Side-chain changes in a minibinder against a C40 family peptidase

The starting design is an 81-residue minibinder, modelled with a helix and two strands against a C40 family peptidase from Sphingomonadales. All structures and binding effects described here are computed rather than measured.

Target sequence: MAVAMRAAPSHAATAVSELLRGEGFAVVDSSGEWAWGYSIHDGYVGYVPVDNIGAYVQPTHIVSTPAALIFASASIKAPVIERLPMGARLAVTASENAFHRVEGGFVHDRHLSPIDRTTTDYVAVAARLTGVPYRWGGRSGDGIDCSGLVQIALAFAGIPSPRDSDQQQALGRAVAEGEPLRRGDLVFLPGHVGMMADETHLLHANAFWMQVVTEPLADVVARQPEEQGITALRRLS

Starting binder sequence: AVAAIRKFLAERDLRIRSLTAKPNTIEVEVEDEDGETFTVEFEFDRDGDFRKAEAKGPKADIDLEDIEFDSEALAALGTVR

Computed backbone of the complex, before any changes:
Amino acid sequence: MAVAMRAAPSHAATAVSELLRGEGFAVVDSSGEWAWGYSIHDGYVGYVPVDNIGAYVQPTHIVSTPAALIFASASIKAPVIERLPMGARLAVTASENAFHRVEGGFVHDRHLSPIDRTTTDYVAVAARLTGVPYRWGGRSGDGIDCSGLVQIALAFAGIPSPRDSDQQQALGRAVAEGEPLRRGDLVFLPGHVGMMADETHLLHANAFWMQVVTEPLADVVARQPEEQGITALRRLS
Amino acid sequence: AVAAIRKFLAERDLRIRSLTAKPNTIEVEVEDEDGETFTVEFEFDRDGDFRKAEAKGPKADIDLEDIEFDSEALAALGTVR
């Protein structure tokens, strides 16, 4: 399961980001049940429960399907112990049949990819999460926000990404005025980001539909207030 | 050094959003009481001693000359479980 990273040391505090199992977190200070620090992959700062932070483990694999299951033994008939979101990271210590041994049990080979195997088509990765609910601060298949979707997808391409959409505007290079959009281009609107699925459709987690969808970019722009529109276009390759 | 940076910024009502570590520099994205964001860059010498801080951005309006690095809490790398 994913762990909320919060703005204050309280379960009622706003979730500002989310950490997936196997991701790194640097604990700078801890008091009571809360750790304060930052996530290793994007430097984002917040509070997480100390019970959700264990000893450092170097991951070897990443969950590459919308979800993965941890089984009690190396069999599809074994009890399921845990469900993991796409992007979760695991250290595989042994392999048996079509299963990999990890902390807590066994994960089927088809649910994992080696962490150093990258894809060029990060749009296809994001598309796997179509229909996932929009959730402010989310980075998982249980709920994801606009910049979280971009960040998770880029992780599979080996492209480091900051957490928030305003920070993501510095990625890649600008798409020049008059230069046609193409699959993979990042499109920014006030407080929002998505990626082009093709020359005309935007794939994004958005609060209008409250889910991950692919829709015409023109429809997204048409829904904007008169004084607001596309603020930046970025190309990563 | 991160604990000292946190204390310094909190005393000035600045909340840290994110950190970027570089060889001799820690860049900190901060948010003020009004929700405005900017970058504060903390520079250190080769011995790890603090040299200077610089605020960058259109709303960066802060005096950065009073930083003291008395002690450094160790950051402990962990894994989310």
């Amino acid at each position: 399961m994913a762990v909320a990273m919060r703005a204050a040391p309280s379960h009622a505090a706003t979730a500002v980001s989310e950490l997936l199992r196997g991701e790194g977190f640097a604990v700078v200070d801890s008091s009571g049940e809360w750790a304060w620090g930052y996530s290793i992959h994007d430097g984002y700062v917040g509070y997480v429960p100390v019970d959700n932070i264990g000893a450092y483990v170097q991951p070897t694999h990443i969950v590459s399907t919308p979800a993965a299951l941890i089984f009690a033994s190396a069999s599809i008939k074994a009890p399921v112990i845990e469900r993991l979101p796409m992007g979760a990271r695991l250290a595989v210590t042994a392999s048996e049949n079509a299963f990999h041994r990890v902390e807590g049990g066994f994960v089927h080979d088809r649910h994992l990819s080696p962490i150093d195997r990258t894809t060029t088509d990060y749009v296809a990765v994001a598309a796997r999460l179509t229909g996932v609910p929009y959730r402010w601060g989310g980075r998982s298949g249980d709920g994801i926000d606009c910049s979280g979707l971009v960040q998770i997808a880029l992780a599979f391409a080996g492209i480091p990404s900051p957490r928030d959409s305003d920070q993501q505007q510095a990625l890649g290079r600008a798409v020049a005025e008059g230069e046609p959009l193409r699959r993979g281009d990042l499109v920014f609107l006030p407080g929002h980001v998505g990626m082009m699925a093709d020359e005309t459709h935007l794939l994004h987690a958005n609060a209008f539909w409250m889910q991950v969808v692919t829709e015409p970019l023109a429809d997204v722009v048409a829904r904007q207030p008169e004084e607001q529109g596309i603020t930046a276009l970025r190309r990563l390759s | 050094a991160v604990a000292a940076i946190r204390k310094f910024l909190a005393e000035r009502d600045l909340r840290i959003r994110s950190l970027t570590a570089k060889p001799n520099t820690i860049e900190v994205e901060v948010e003020d009481e009004d929700g405005e964001t900017f970058t504060v860059e903390f520079e250190f010498d080769r011995d790890g001693d603090f040299r200077k801080a610089e605020a960058k951005g259109p709303k960066a309006d802060i005096d950065l000359e009073d930083i003291e690095f008395d002690s450094e809490a160790l950051a402990a790398l962990g894994t989310v479980r």

The binder's first helix rests on target Val28 and Trp36. Its first strand makes backbone hydrogen bonds with target Gly43 and Val45, while its C-terminal strand runs alongside target Gly22 to Phe25. Each variant alters the working design, meaning the best binder so far.

The change A76V replaces a loop alanine whose backbone bonds to target Val27. Predicted affinity stays about the same. Valine keeps that bond, which needs no particular side chain, and is not adopted.

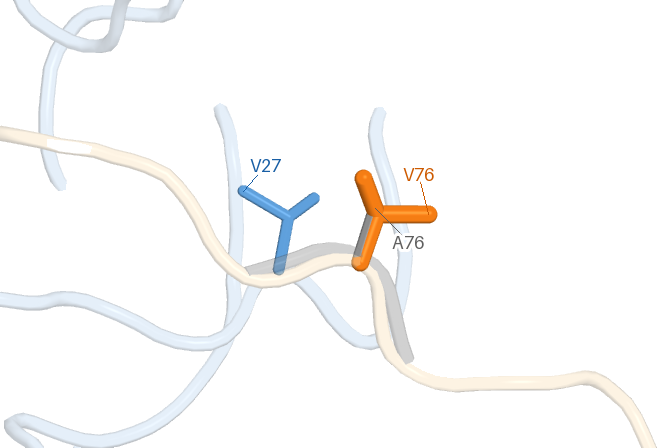
A76V beside target Val27, with the old side chain gray, the new one orange and the target blue. Only one of the repeated predictions is pictured each time, with dashes for its possible hydrogen bonds; the description keeps to bonds found in a majority of the models.

Binding is evaluated for L77E with G78S, where loop residue Leu77 lies against target Ile40 and Tyr56, and Gly78 pairs with the backbone of target Phe25. The pair is predicted neither to help nor to hurt. Glu77 only grazes the target, but Ser78 preserves the strand pairing, which may matter more. The working design stands.

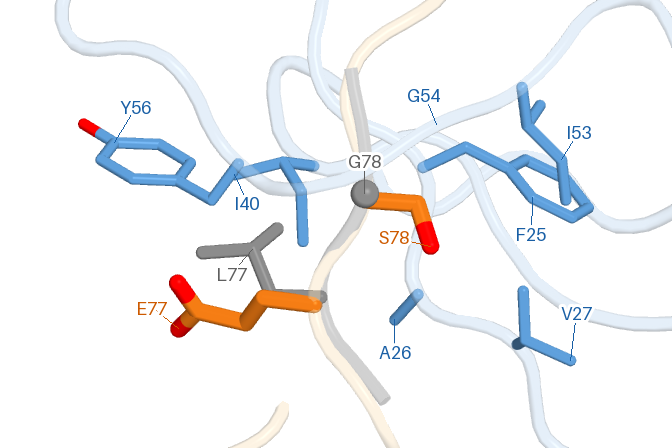
L77E and G78S near target Phe25, Ile40 and Tyr56.

V2N and R6K alter the helix, and I16V the first strand. All three original residues touch target Trp36, and Arg6 also forms a salt bridge with target Asp29 and a hydrogen bond with target Tyr47. Relative to the working design, the modelled association weakens, and the variant is dropped. Lys6 makes neither polar link, while Asn2 and Val16 lose the tryptophan; any of these losses could contribute.

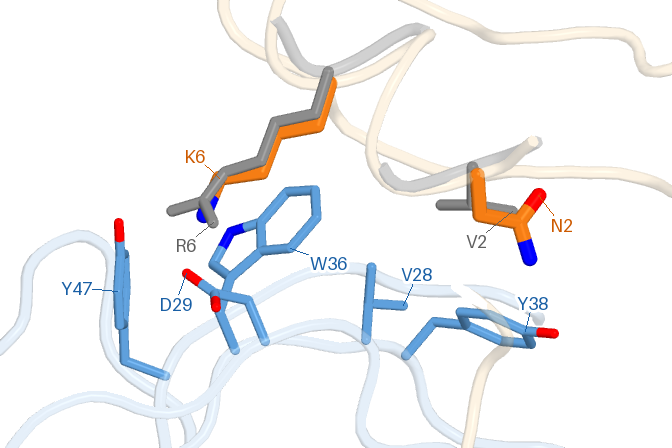
V2N and R6K near target Val28, Asp29, Trp36 and Tyr47.

S18K, L77V and T79A come together. Binder Ser18 contacts target Tyr44 and Gln167, Leu77 meets target Ile40 and Tyr56, and Thr79 touches target Gly22 and Tyr56 while bonding to the backbone at Gly54 and Val57. Predicted affinity falls sharply, and the variant is discarded. No reliable pose emerges to explain this, although alanine necessarily lacks threonine's hydrogen-bonding hydroxyl.

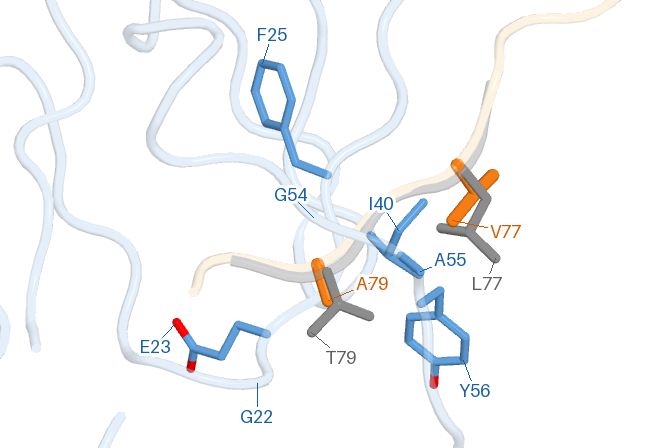
L77V and T79A with target Gly22, Ile40, Gly54 and Tyr56.

Binding is next evaluated for A3R, S18T and L77E. Helix residue Ala3 only brushes target Val28, Ser18 touches target Tyr44 and bonds to Gln167, and Leu77 rests on target Ile40 and Tyr56. The combination helps predicted binding and becomes the working design. Arg3 takes over the salt bridge to target Asp29 from binder Arg6, Thr18 lies against target Gly43 and Tyr44, and Glu77 keeps leucine's partners. Binder Arg17 and Glu29 also gain contact with target Gln167. The new charge pairing or fuller strand packing may be responsible, but no change is isolated.

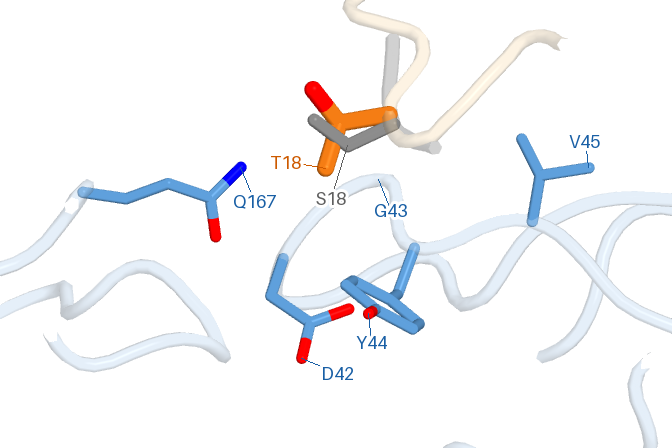
S18T beside target Gly43, Tyr44 and Gln167.

A76V is tried on this new background, where alanine still bonds to the backbone of target Val27. The computed association is essentially unaltered. Valine makes the same bond and finds no further partner, so alanine stays.

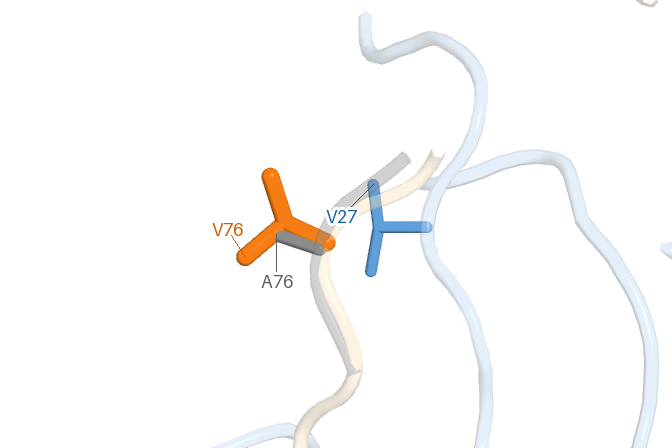
A76V beside target Val27.

I16L and V80Y alter both contacting strands. Ile16 touches target Val45, while Val80 sits among target Val3, Leu19, Leu20, Arg21 and Glu23. Predicted affinity weakens, and neither change is kept. Leu16 adds target Trp36, and Tyr80 reaches target Met1, Ala2 and Asn52, but binder Glu77 and Thr79 lose packing on target Tyr56 and Val57, respectively. The bulky ring may unsettle its strand, though the leucine could also be responsible.

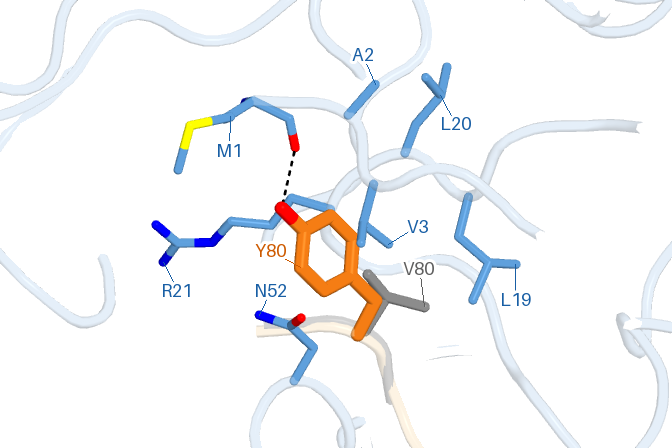
V80Y among target Met1, Val3, Leu19, Leu20 and Asn52.

Binding is evaluated for R17Q with R81K. Arg17 forms salt bridges with target Asp164 and Asp166, and the terminal Arg81 contacts target Asn52, Gly54 and Glu103. The pair greatly hurts predicted binding and is rejected. The binder cannot be placed with confidence. Removing a positive charge beside two aspartates is a plausible cause, but cannot be separated from the terminal change.

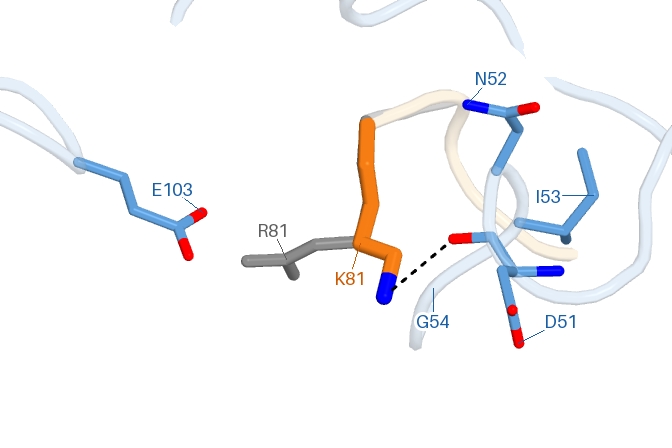
R81K with target Asp51, Asn52, Gly54 and Glu103.

E29Q and E77D alter two binder glutamates. Glu29, on the second strand, bonds to target Gln167 near the like-charged Asp166, and Glu77 touches target Ile40 and Tyr56. Relative to the working design, the predicted association hardly moves, and both glutamates stay. Gln29 keeps the hydrogen bond without the charge, while the shorter Asp77 loses the tyrosine. The effects may be small or may cancel.

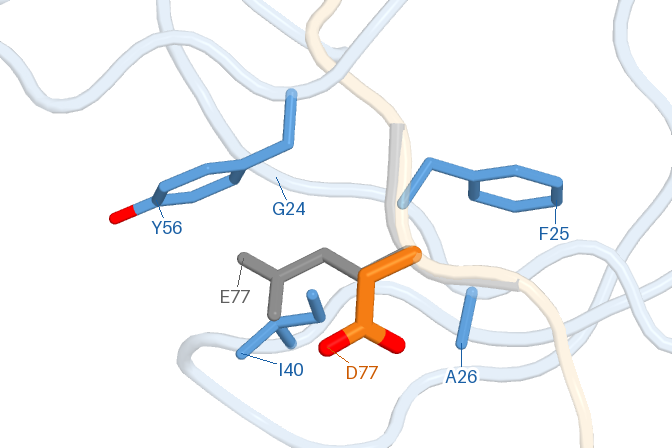
E77D near target Ile40 and Tyr56.

L19I and A21P lie on the first strand, where Leu19 rests on target Tyr38 and Ala21 scarcely reaches it. Predicted affinity improves, and both are carried forward. Ile19 retains the tyrosine and its backbone bond to target Gly43 while adding target Val45, and Pro21 now sits against the tyrosine too. Better coverage of this nonpolar patch probably helps, although each change's share is unknown.

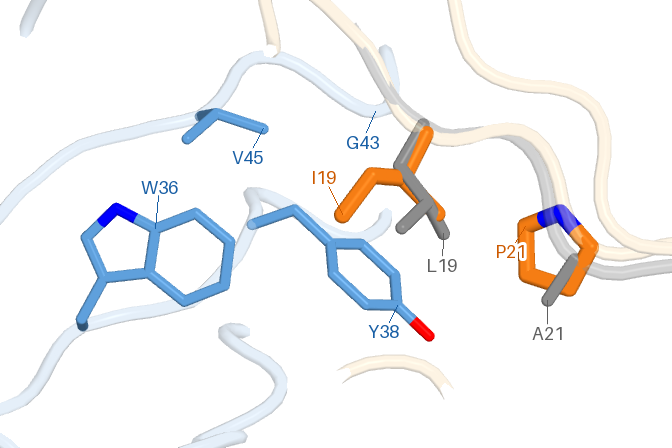
L19I and A21P near target Tyr38, Gly43 and Val45.

Binding is evaluated for R6M, R17N and V80T. Arg6 contacts target Trp36 and Tyr47, Arg17 pairs with target Asp164 and Asp166, and Val80 occupies the site around target Leu19 and Leu20. Predicted binding suffers greatly, and the set is dropped. Met6 touches target Val28, Trp36 and Val45 but loses the hydrogen bond, Asn17 keeps only its backbone bond, and Thr80 adds a bond to the backbone of target Glu23. The missing salt bridges are a likely cost, consistent with the variant containing R17Q.

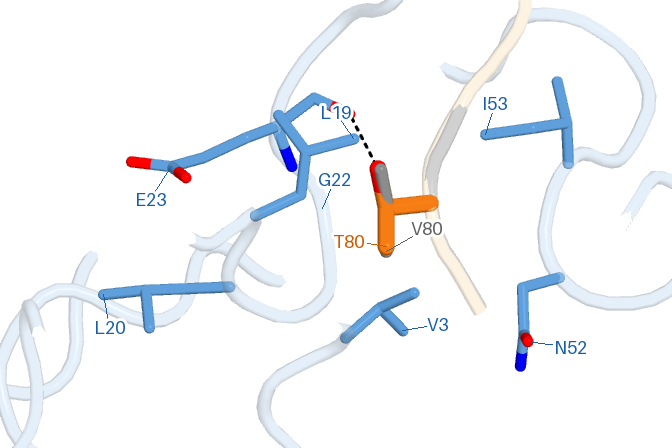
V80T among target Val3, Leu19, Leu20 and Glu23.

A75P replaces a loop alanine that only skims target Val27 and Tyr38. Relative to the working design, it strengthens the predicted association and is kept. Pro75 fits against target Ala26, Val27, Val28 and Tyr38, and binder Glu77 gains contact with target Gly24. Here the credit belongs to one change. The ring probably fills spare space, and by restricting the backbone it may also steady the loop.

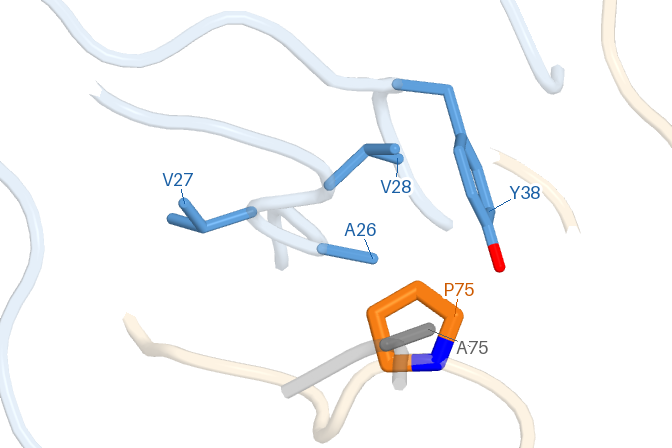
A75P beside target Ala26, Val27, Val28 and Tyr38.

A76V returns beside the new proline, where Ala76 now lightly touches target Phe25, Ala26 and Val27. Expected affinity is left much as it is, and alanine remains. Val76 restores the backbone bond to target Val27, but Pro75 loses target Ala26 and Tyr38, suggesting an even trade.

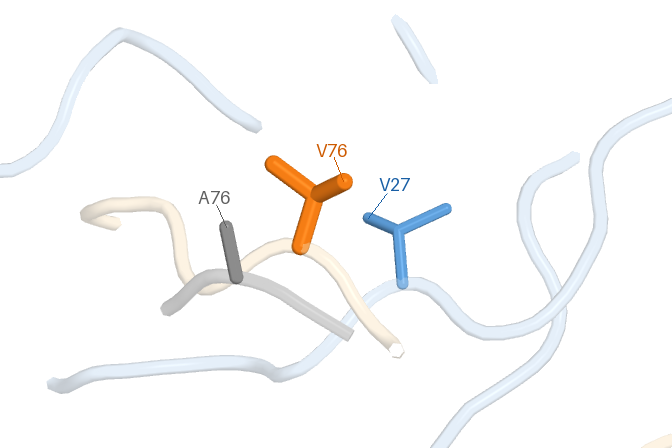
A76V next to target Val27.

Binding is evaluated for R17Y, E29Y and V80F. Arg17 engages target Asp164 and Asp166, Glu29 bonds to target Gln167, and Val80 nestles by target Leu19 and Leu20. The changes hurt predicted binding and are set aside. Tyr17 loses the salt bridges, and Tyr29 exchanges a hydrogen bond for packing. Phe80 spreads to target Met1, Ala2, Val3 and Asn52, while binder Arg81 loses contacts with target Asp51 and Asn52. Lost charge and crowding may both contribute.

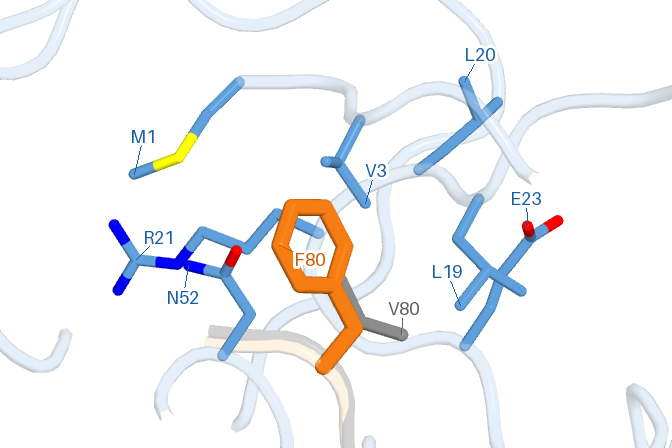
V80F among target Met1, Val3, Leu19, Leu20 and Asn52.

V80I modestly enlarges the valine lying against target Leu19, Leu20, Arg21 and Glu23. Relative to the working design, the modelled association is about the same, so valine stays. Ile80 preserves those contacts and adds target Val3, suggesting that the site tolerates an extra carbon without rewarding it.

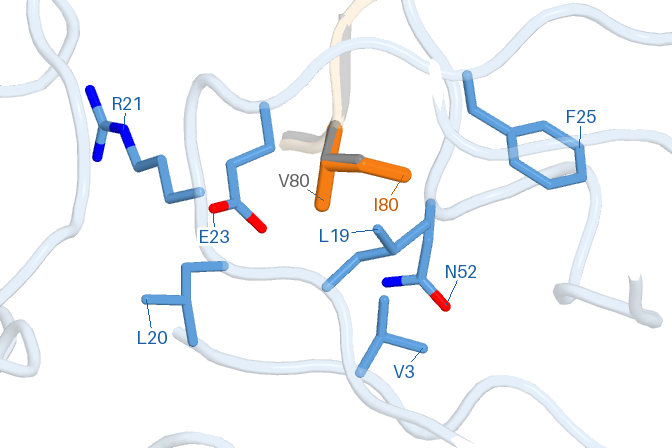
V80I among target Val3, Leu19, Leu20, Arg21 and Glu23.

The best design overall carries A3R, S18T, L19I, A21P, A75P and L77E. It is predicted to bind far better than the starting design, with a confidently modelled interface.

Final binder sequence: AVRAIRKFLAERDLRIRTITPKPNTIEVEVEDEDGETFTVEFEFDRDGDFRKAEAKGPKADIDLEDIEFDSEALPAEGTVR

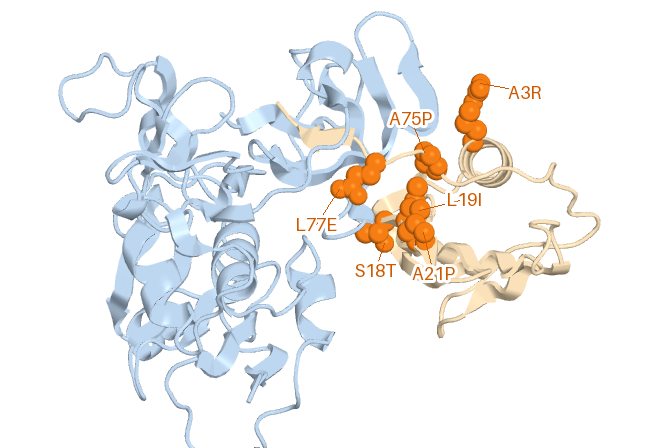
The whole final complex, with the target pale blue, the binder pale orange and side chains that differ from the start as orange spheres.

The predictions favor a binder that pairs backbones with the target along two strands, through binder positions 17 and 19 and positions 78 to 80. On the first strand they favor Arg17 facing target Asp164 and Asp166, followed by compact Thr18, Ile19 and Pro21 over target Tyr44, Val45 and Tyr38. In the helix, they favor Val2 against target Val28, with Arg3 and Arg6 serving target Asp29, Trp36 and Tyr47. The binder's loop benefits from proline at 75, gains nothing from valine at 76 and tolerates several side chains at 77.

Near the binder's C terminus, the preferred arrangement keeps Thr79 and Arg81 around a valine or isoleucine at 80, facing target Leu19 and Leu20. The predictions discourage removing the charge at binder position 17, placing an aromatic ring at 80 and trimming the residues around target Trp36, although each warning rests on variants with several changes.